# Reading the interface of a minibinder for an ABC transporter ATP-binding protein

The target was a dipeptide/oligopeptide/nickel ABC transporter ATP-binding protein, or possibly one domain of it, and the binder was an 84-residue helical miniprotein.

Target sequence: MKTNEVLISGKHLTKVFGYGKHKTTAVDDVSFEFHKGEIISIVGESGSGKTTLAKMIMGLLKESSGSISYMGKPRQLKRHADRKKYWKHIQAIFQDPFSSFNQFYKVEKLLLDCIRLQGLKRSKEEQLQKMKEACSFVNLKYEELHNKYPFELSGGQMQRLMIARIFMLHPQLLIADEPTSMVDACSRSTILDMLLKLRDENEMTIIFITHDVGLAYYVSDTLYIMERGKVVESGPAEDVIIHPQHPYTRQLISDVPKVHEAWDLS

Starting design: MKEIFEKFEKWERTIEELEKEGRLTKKQAKALRELVEASRRAIEAAGGESEKEIKALFYKLKRERFEVLWEYLYGKSPLAGYFN

Here is the predicted structure of the unmutated complex.
Amino acid sequence: MKTNEVLISGKHLTKVFGYGKHKTTAVDDVSFEFHKGEIISIVGESGSGKTTLAKMIMGLLKESSGSISYMGKPRQLKRHADRKKYWKHIQAIFQDPFSSFNQFYKVEKLLLDCIRLQGLKRSKEEQLQKMKEACSFVNLKYEELHNKYPFELSGGQMQRLMIARIFMLHPQLLIADEPTSMVDACSRSTILDMLLKLRDENEMTIIFITHDVGLAYYVSDTLYIMERGKVVESGPAEDVIIHPQHPYTRQLISDVPKVHEAWDLS
Amino acid sequence: MKEIFEKFEKWERTIEELEKEGRLTKKQAKALRELVEASRRAIEAAGGESEKEIKALFYKLKRERFEVLWEYLYGKSPLAGYFN
Repeated sequence: MKTNEVLISGKHLTKVFGYGKHKTTAVDDVSFEFHKGEIISIVGESGSGKTTLAKMIMGLLKESSGSISYMGKPRQLKRHADRKKYWKHIQAIFQDPFSSFNQFYKVEKLLLDCIRLQGLKRSKEEQLQKMKEACSFVNLKYEELHNKYPFELSGGQMQRLMIARIFMLHPQLLIADEPTSMVDACSRSTILDMLLKLRDENEMTIIFITHDVGLAYYVSDTLYIMERGKVVESGPAEDVIIHPQHPYTRQLISDVPKVHEAWDLS
Repeated sequence: MKEIFEKFEKWERTIEELEKEGRLTKKQAKALRELVEASRRAIEAAGGESEKEIKALFYKLKRERFEVLWEYLYGKSPLAGYFN
């Protein structure tokens, strides 16, 4: 259950790239309201503006116009200190797990860096216990990762470590950008289930960025359907799927692959 | 707890609506009503658990319902392509 408390909202957000006659409006008058403990999916094809919107929410791109409020207050990211404080609250997991690791360091450094970011001095024994707890959350044994480099892990193992990092950091908001698209088939459902546990058990707010409306329906409380920089439809996920109002939404639903089986189906 | 039962009431109304629209067969609507009642009983049986545990159970039940409902409306589960 989402709460009635708004975590982050946007009003009339617009992002324009380029100049003169060659301007491109990547996000066009988008408004939203995301609540604490809500899972939201932003759904659209390439070029829909969903990644640009995600980057504005993350504080990585400044809006051309409109405003963002975070925890009920206008978001202020002008000072480095303000951005550092904001980024403690907001974390992301990206599509390509390899790009999220520094290949020159052992994978355990990812978890050690999380401990250092918390700003508390801990004994080596306490650090080890924290890393083991995070690995346990994602069904990994710390001992199996010790002294390994990223190239020695599967994509699924690397995504699990990114989720373990999120578990350790306890952000208010997680943005998961196509989090299962580049992991092995065996790991996809496991990765998804671990992300859902962050909301289901720890009440984390999650934004999924995806092109797959079927996946979005399965995981989300609320859908935002984006086409050509605009939100063309939004609402409770069930309502959007059962009674799609916009032709683009209907197209996305019809494009979900169907499996032919000898079942008593619709 | 009140919010969860309000969701179950909405689920029941949605089943009735879809059956009246001809989008669910009588058999499919019956199956979904049975799923809602089983879900209601599971939440009631968990009444001694913490609020977090009850919410986690509800989210699991909601996703199980979504799989069945999608199959009835649009064919095979939306997860069919994610595990292959």

In the starting design, helix 3 ran along the target. Binder Y59 and R63 lay by target R199 and D200, while binder F66, W70 and Y74 covered a largely hydrophobic surface around target Y217 and I241. Helix 1 reached target M1 and I242, and helix 4 lay against target S189, L215 and Y218.

Every structure and binding outcome here was computed, not measured. Each step made substitutions in the working design, meaning the best binder up to that point.

## Step 1: R63H/F83D

Consider R63H/F83D. Relative to the starting design, predicted affinity was sharply lowered, and the substitutions were dropped. In helix 3, R63 had formed a salt bridge with target D200 and packed against target L196 and Y218; in helix 4, F83 had touched target S189. No reliable complex emerged. Histidine, shorter and mostly neutral, probably could not replace that bridge, though aspartate may also have contributed.

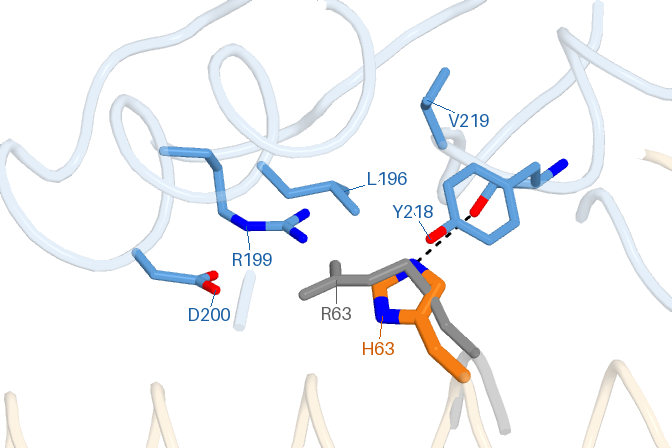
R63H near target L196, R199, D200 and Y218, with the old side chain gray, the new one orange and target residues blue. Each close-up shows one of several predicted models, with close polar atoms joined by dashes; a bond that most other predictions lack is treated as absent in the text.

## Step 2: E17R/W70F

The E17R/W70F mutant looked like a large improvement in predicted binding and became the working design. In helix 3, W70 had packed against target G214, Y217, I241 and V256. F70 traded G214 for target I253, suggesting that the smaller ring fitted this hydrophobic pocket better. R17, in helix 1, only grazed target I242 and H243, but its charge could also have mattered.

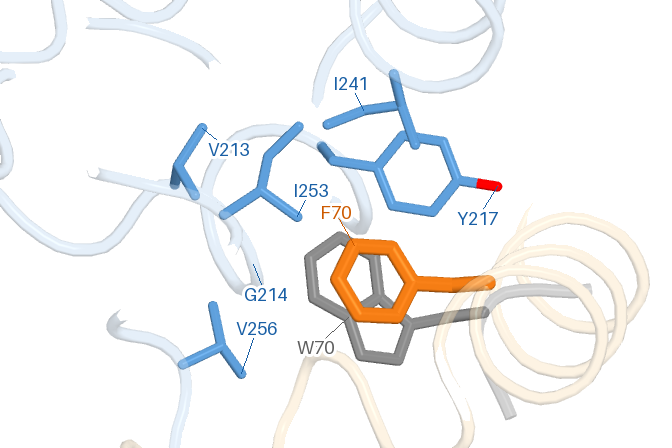
W70F among target G214, Y217, I241, I253 and V256.

## Step 3: A56S/F58V/L79F/A80V

Swapping in A56S/F58V/L79F/A80V left a much weaker predicted binder, which was discarded. In helix 3, A56 had touched target D200, and F58 target M1. In helix 4, L79 had rested on target L215 and Y218, and A80 on target P257. The variant could not be placed reliably, perhaps because larger side chains crowded helix 4.

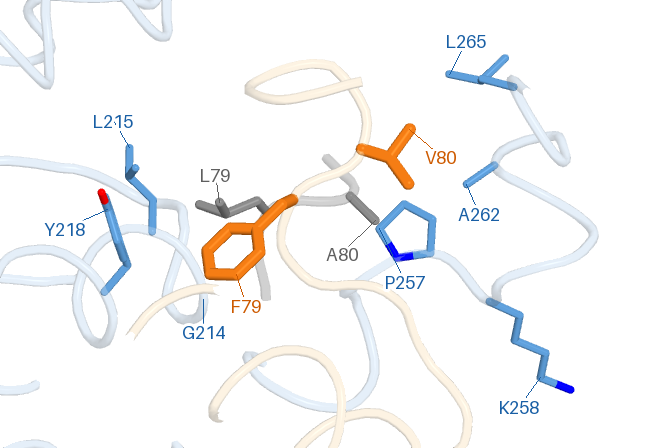
L79F and A80V near target L215, Y218 and P257.

## Step 4: K62Q/F66Y/E67L/G81S

Consider K62Q/F66Y/E67L/G81S. Predicted affinity was essentially unchanged, so the working design stood. In helix 3, Q62 gave up the salt bridge to target D221, Y66 kept target Y217 and Y218 but lost E238, and L67 still packed against Y218. S81, in helix 4, made fuller contact with target P257. The bridge was apparently dispensable in this combination.

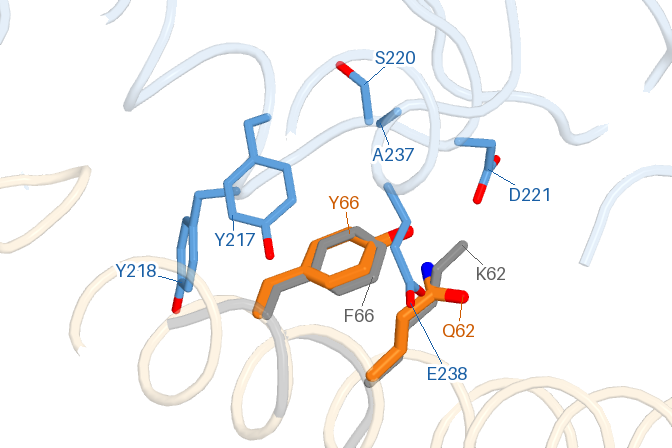
F66Y and K62Q near target Y217, Y218, D221 and E238.

## Step 5: E3W/R23N/K55G

The E3W/R23N/K55G mutant looked like a major setback in predicted binding and was dropped. E3, in helix 1, had only brushed target M1. Loop residue R23 had hydrogen-bonded to the backbone of target I242, and K55 had paired with target E203. No dependable pose remained. Shorter side chains probably forfeited both polar links, and glycine may have loosened helix 3.

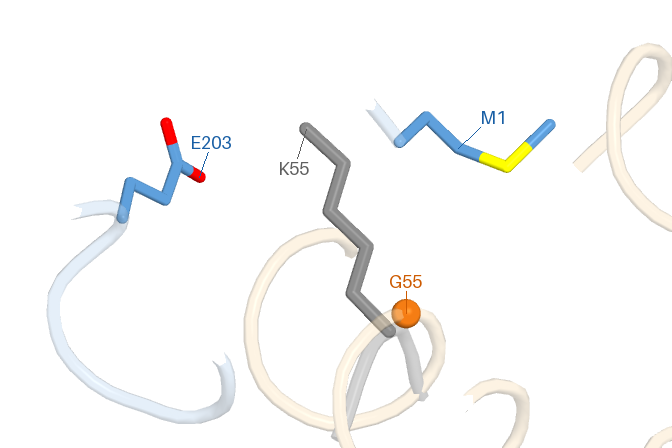
K55G near target M1 and E203, with the variant laid onto the earlier design's pose.

## Step 6: R17E/R65Y/P78F

Swapping in R17E/R65Y/P78F left a weaker predicted binder, which was not kept. E17 had no lasting target contact, and Y65, in helix 3, lost the salt bridge to target E238. In the loop before helix 4, F78 reached target Y217 and Y218 but lacked proline's backbone hydrogen bond with target L215. Binder F66 and E67 lost Y218, suggesting that the new ring displaced existing packing.

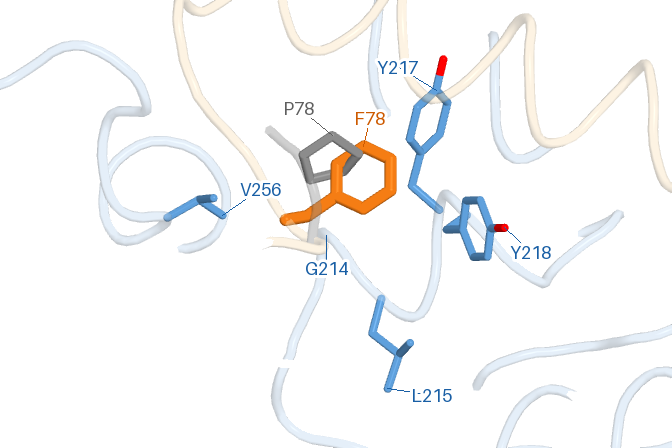
P78F beside target G214, L215, Y217 and Y218.

## Step 7: T14R/R23N/K62E/P78Y

Consider T14R/R23N/K62E/P78Y. Predicted affinity fell steeply, and the working design stayed. T14, in helix 1, had been marginal to the interface, but R23, K62 and P78 had engaged target I242, D221 and L215, respectively. No convincing complex was found. Glutamate facing D221 would invite repulsion, although R23N and a ring at position 78 had each appeared in an earlier loss.

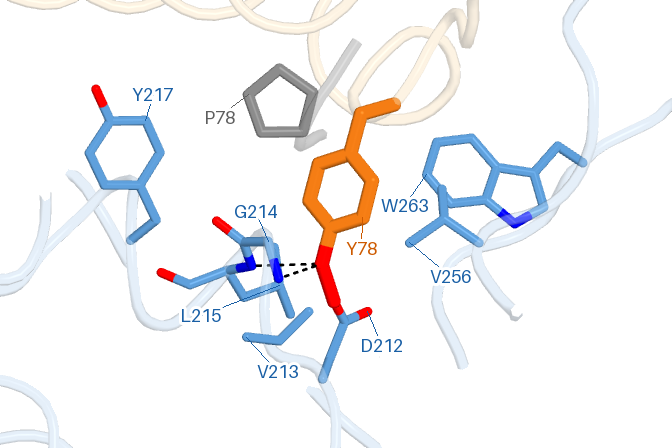
P78Y near target G214, L215, Y217 and V256.

## Step 8: F5L/R65Y/F66A/Y72F

The F5L/R65Y/F66A/Y72F mutant looked like an improvement in predicted binding and became the working design. Y65 gave up the salt bridge to target E238. A66 kept its packing and backbone hydrogen bond with target Y217 but lost target Y218 and E238. Positions 5 and 72, in helices 1 and 3, had no persistent target contact before or after. The contacts did not explain this gain.

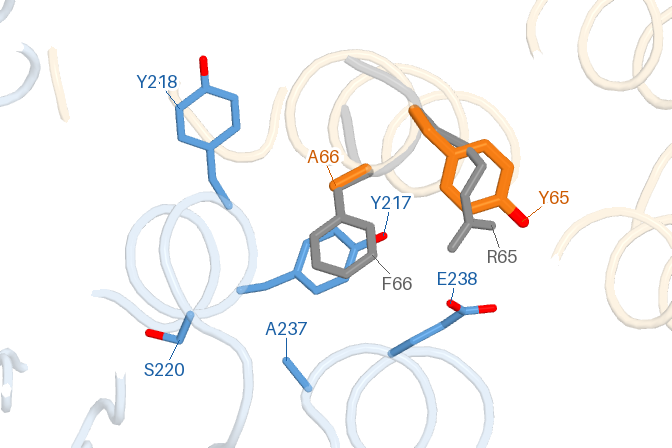
F66A and R65Y near target Y217, Y218 and E238.

## Step 9: F58Y/K62E/F70A

Swapping in F58Y/K62E/F70A left a far weaker predicted binder with no trustworthy pose, and it was discarded. F58 had packed against target M1, and F70 against target Y217, I241, I253 and V256. Alanine would leave that pocket largely empty, while E62 again put an acid opposite target D221. Either could have accounted for the loss.

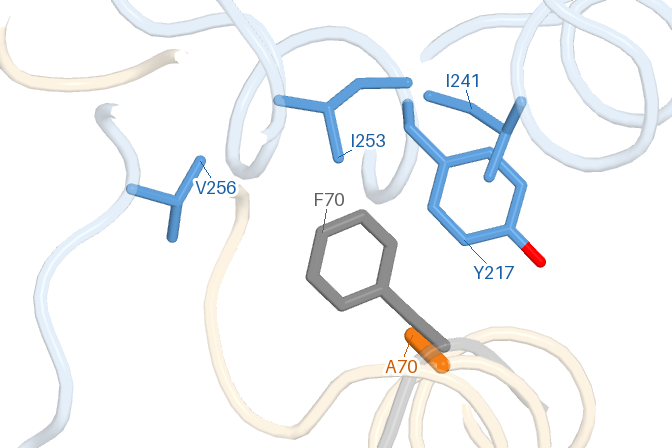
F70A among target Y217, I241, I253 and V256, with the variant laid onto the earlier design's pose.

## Step 10: R17E/Y65R/A66F

Consider R17E/Y65R/A66F, a return to the starting residues at these positions. Predicted affinity was lowered, so the working design stood. R65 recovered its salt bridge with target E238, and F66 regained target Y218 and E238. Neither residue at position 17 held a contact. Although R17E also featured in the loss at step 6, it was never isolated. Added contacts did not ensure a better prediction.

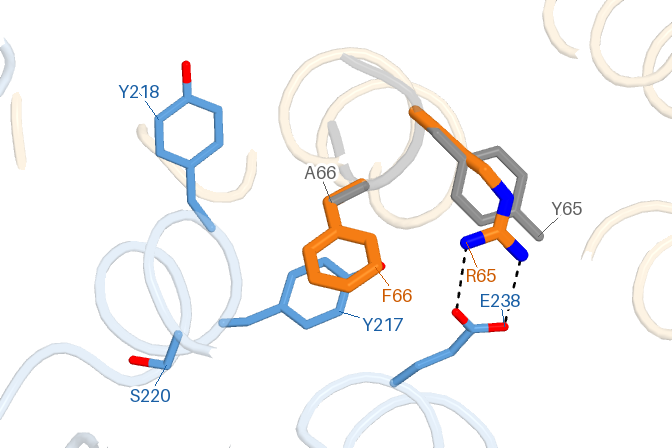
A66F and Y65R near target Y217, Y218 and E238.

## Step 11: I4Q/E21Q/L69D/P78R

The I4Q/E21Q/L69D/P78R mutant looked much worse in predicted binding and was dropped. In helix 1, I4 had packed against target M1, and E21 had skimmed target H243. L69, in helix 3, had covered target E238 and I242. No reliable pose emerged. Aspartate would suit neither that acidic neighbor nor the hydrophobic one, and losing P78 may have unsettled the loop.

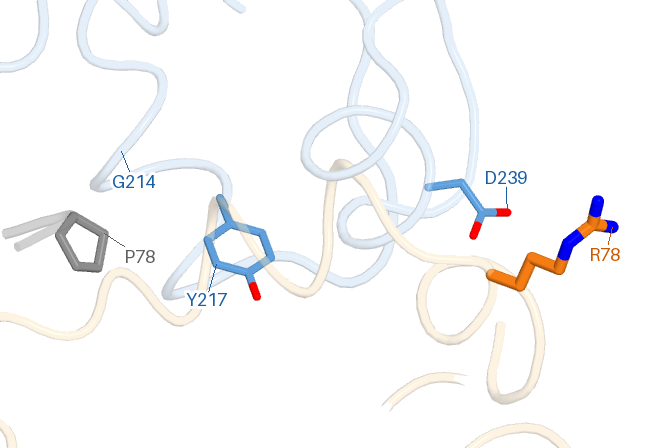
P78R near target G214, Y217 and D239, with the variant laid onto the earlier design's pose.

## Step 12: F58I/Y82W/N84E

Swapping in F58I/Y82W/N84E left a weaker predicted binder, which was not kept. I58 still touched target M1, while terminal E84 traded a glancing contact with target R188 for packing on target P257. In helix 4, W82 kept target S189, L192 and L215, but lost tyrosine's packing on R188 and its hydrogen bonds to the R188 and S189 backbone. Tryptophan may have been too bulky there.

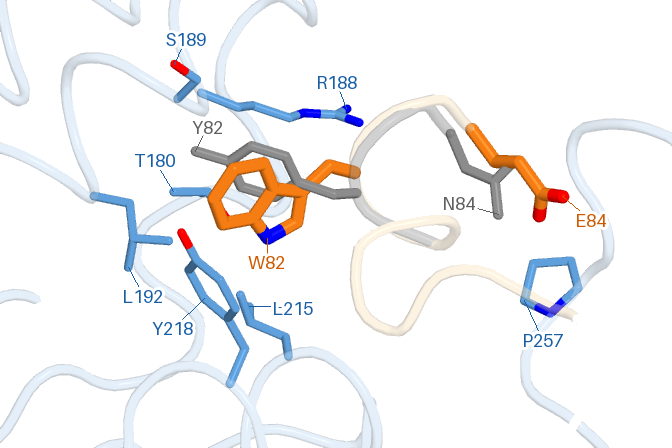
Y82W and N84E near target R188, S189, L192, L215 and P257.

## Step 13: K7A/S50P

Consider K7A/S50P. Predicted affinity was about the same, and the working design stood. A7, in helix 1, lost lysine's packing against target M1, while loop position 50 had no stable target contact with either residue. The K7 contact therefore seemed to matter little.

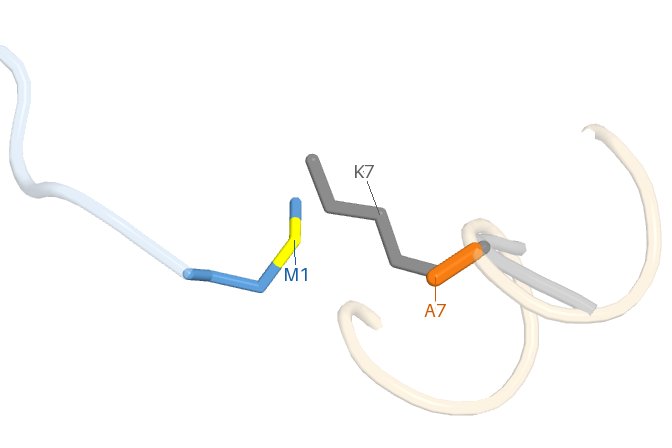
K7A beside target M1.

## Step 14: S50P/Y82L/F83Y

The S50P/Y82L/F83Y mutant looked like an improvement in predicted binding and became the working design. L82 lacked tyrosine's side-chain hydrogen bonds and its contact with target L192, but kept its backbone bond to target R188 and packed against target T180, R188, S189 and L215. Y83 reached target W263 and L265, whereas F83 had lacked a consistent partner by then. With P50 still making no contact, better hydrophobic packing by helix 4 was the likelier explanation.

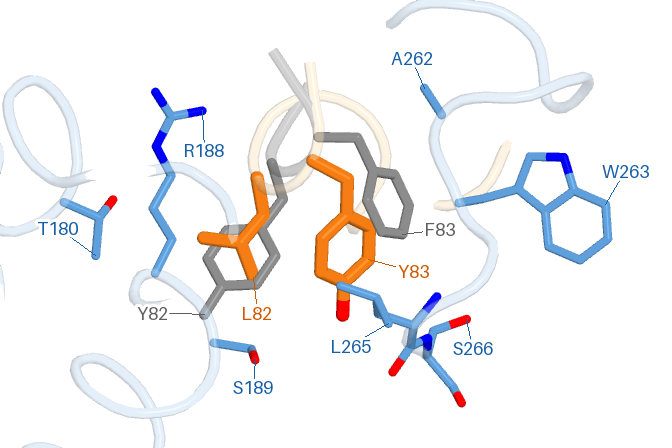
Y82L and F83Y near target T180, R188, S189, W263 and L265.

## Step 15: Y59A/Y74F/K76A/Y83N

Swapping in Y59A/Y74F/K76A/Y83N left a much weaker predicted binder with no credible pose, and it was discarded. Y59 and Y74 had hydrogen-bonded to the backbone of target M1 and I241, respectively, and loop residue K76 to that of target I253, S254 and V256. The replacements lacked those side-chain donors, and N83 lacked the ring that had met target W263. These losses probably compounded one another.

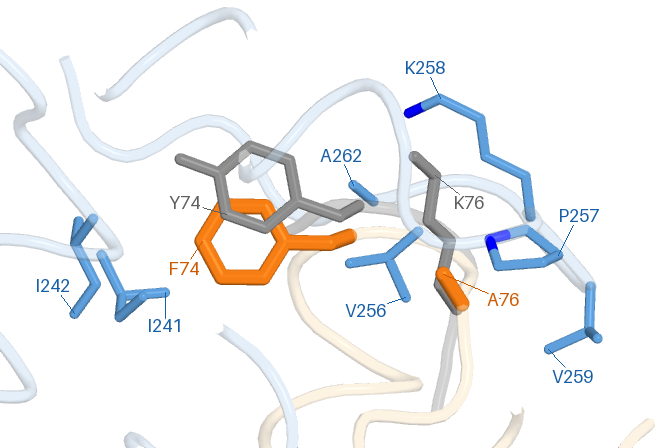
K76A and Y74F near target I241, V256, P257 and K258.

## Step 16: E3V/E67R/L69V

Consider E3V/E67R/L69V. Predicted affinity was neither clearly raised nor lowered, so the working design stayed. V3 made only light contact with target M1, but R67 still packed against target Y218, and V69 against target I242. Position 67 had now accepted glutamate, leucine and arginine, suggesting that packing mattered more than charge there.

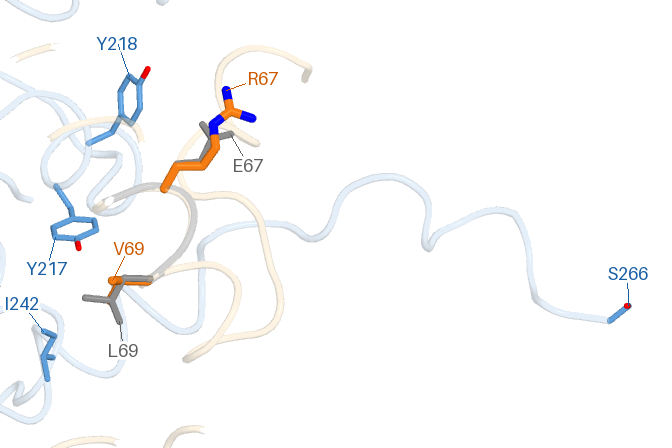
L69V and E67R near target Y217, Y218 and I242.

## Step 17: F58I/E67V/L79N/L82E

The F58I/E67V/L79N/L82E mutant looked like a large setback in predicted binding and was dropped. The binder shifted on the target. V67 kept target Y218, but I58, N79 and E82 all lost their contacts, and a new salt bridge from binder K52 to target E201 did not compensate. Replacing both leucines with polar residues plausibly released helix 4 from target L215 and Y218.

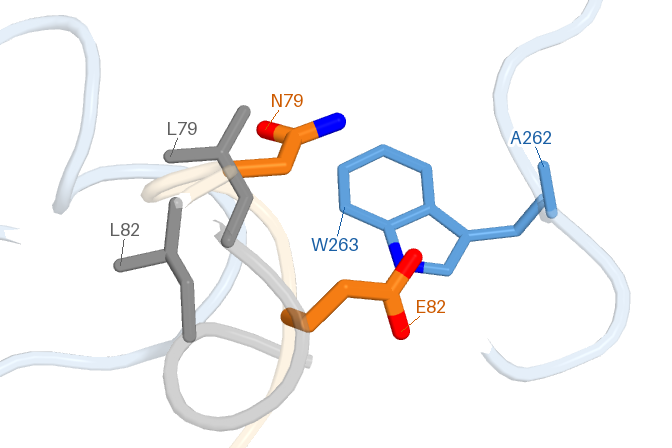
L82E and L79N with target A262 and W263, showing the old binder laid onto the new pose.

## The resulting design

The best design came from step 14 and carried F5L/E17R/S50P/R65Y/F66A/W70F/Y72F/Y82L/F83Y. Its interface was modeled with confidence, and its predicted binding was far better than that of the starting design.

Final design: MKEILEKFEKWERTIERLEKEGRLTKKQAKALRELVEASRRAIEAAGGEPEKEIKALFYKLKREYAEVLFEFLYGKSPLAGLYN

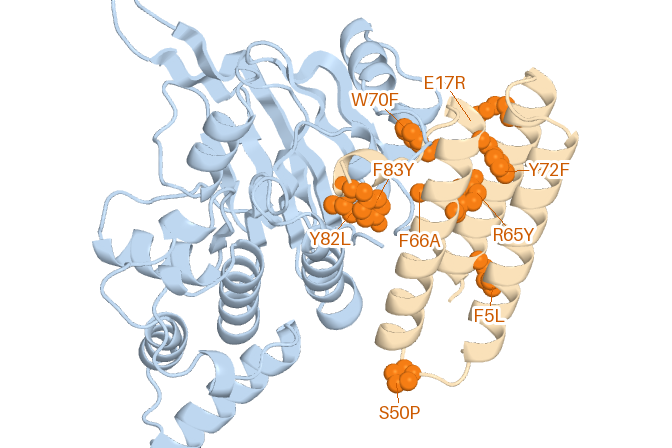
The final complex, with the target pale blue, the binder pale orange and side chains that differ from the start as orange spheres.

## What this target wants from a binder

Because substitutions always came in groups, these preferences are inferences. The predictions favored well-fitted hydrophobic packing: phenylalanine at binder position 70 against target Y217, I241 and V256, leucines at 79 and 82 against target Y218 and L215, and tyrosine at 83 against target W263 and L265. Alanine sufficed at 66, and position 67 tolerated varied side chains.

Around this core, the predictions favored keeping binder R23, Y59, Y74 and K76 as hydrogen-bond donors to the target backbone, R63 opposite target D200, F58 against target M1, and P78 in the loop beside target G214 and L215.

They disfavored variants with acids at binder positions 62, 69 or 82, alanine at 70, asparagine at 79, or bulky replacements at 78, 79 or 82. Overall, the predictions rewarded side chains that fitted the surface more than those that simply added contacts.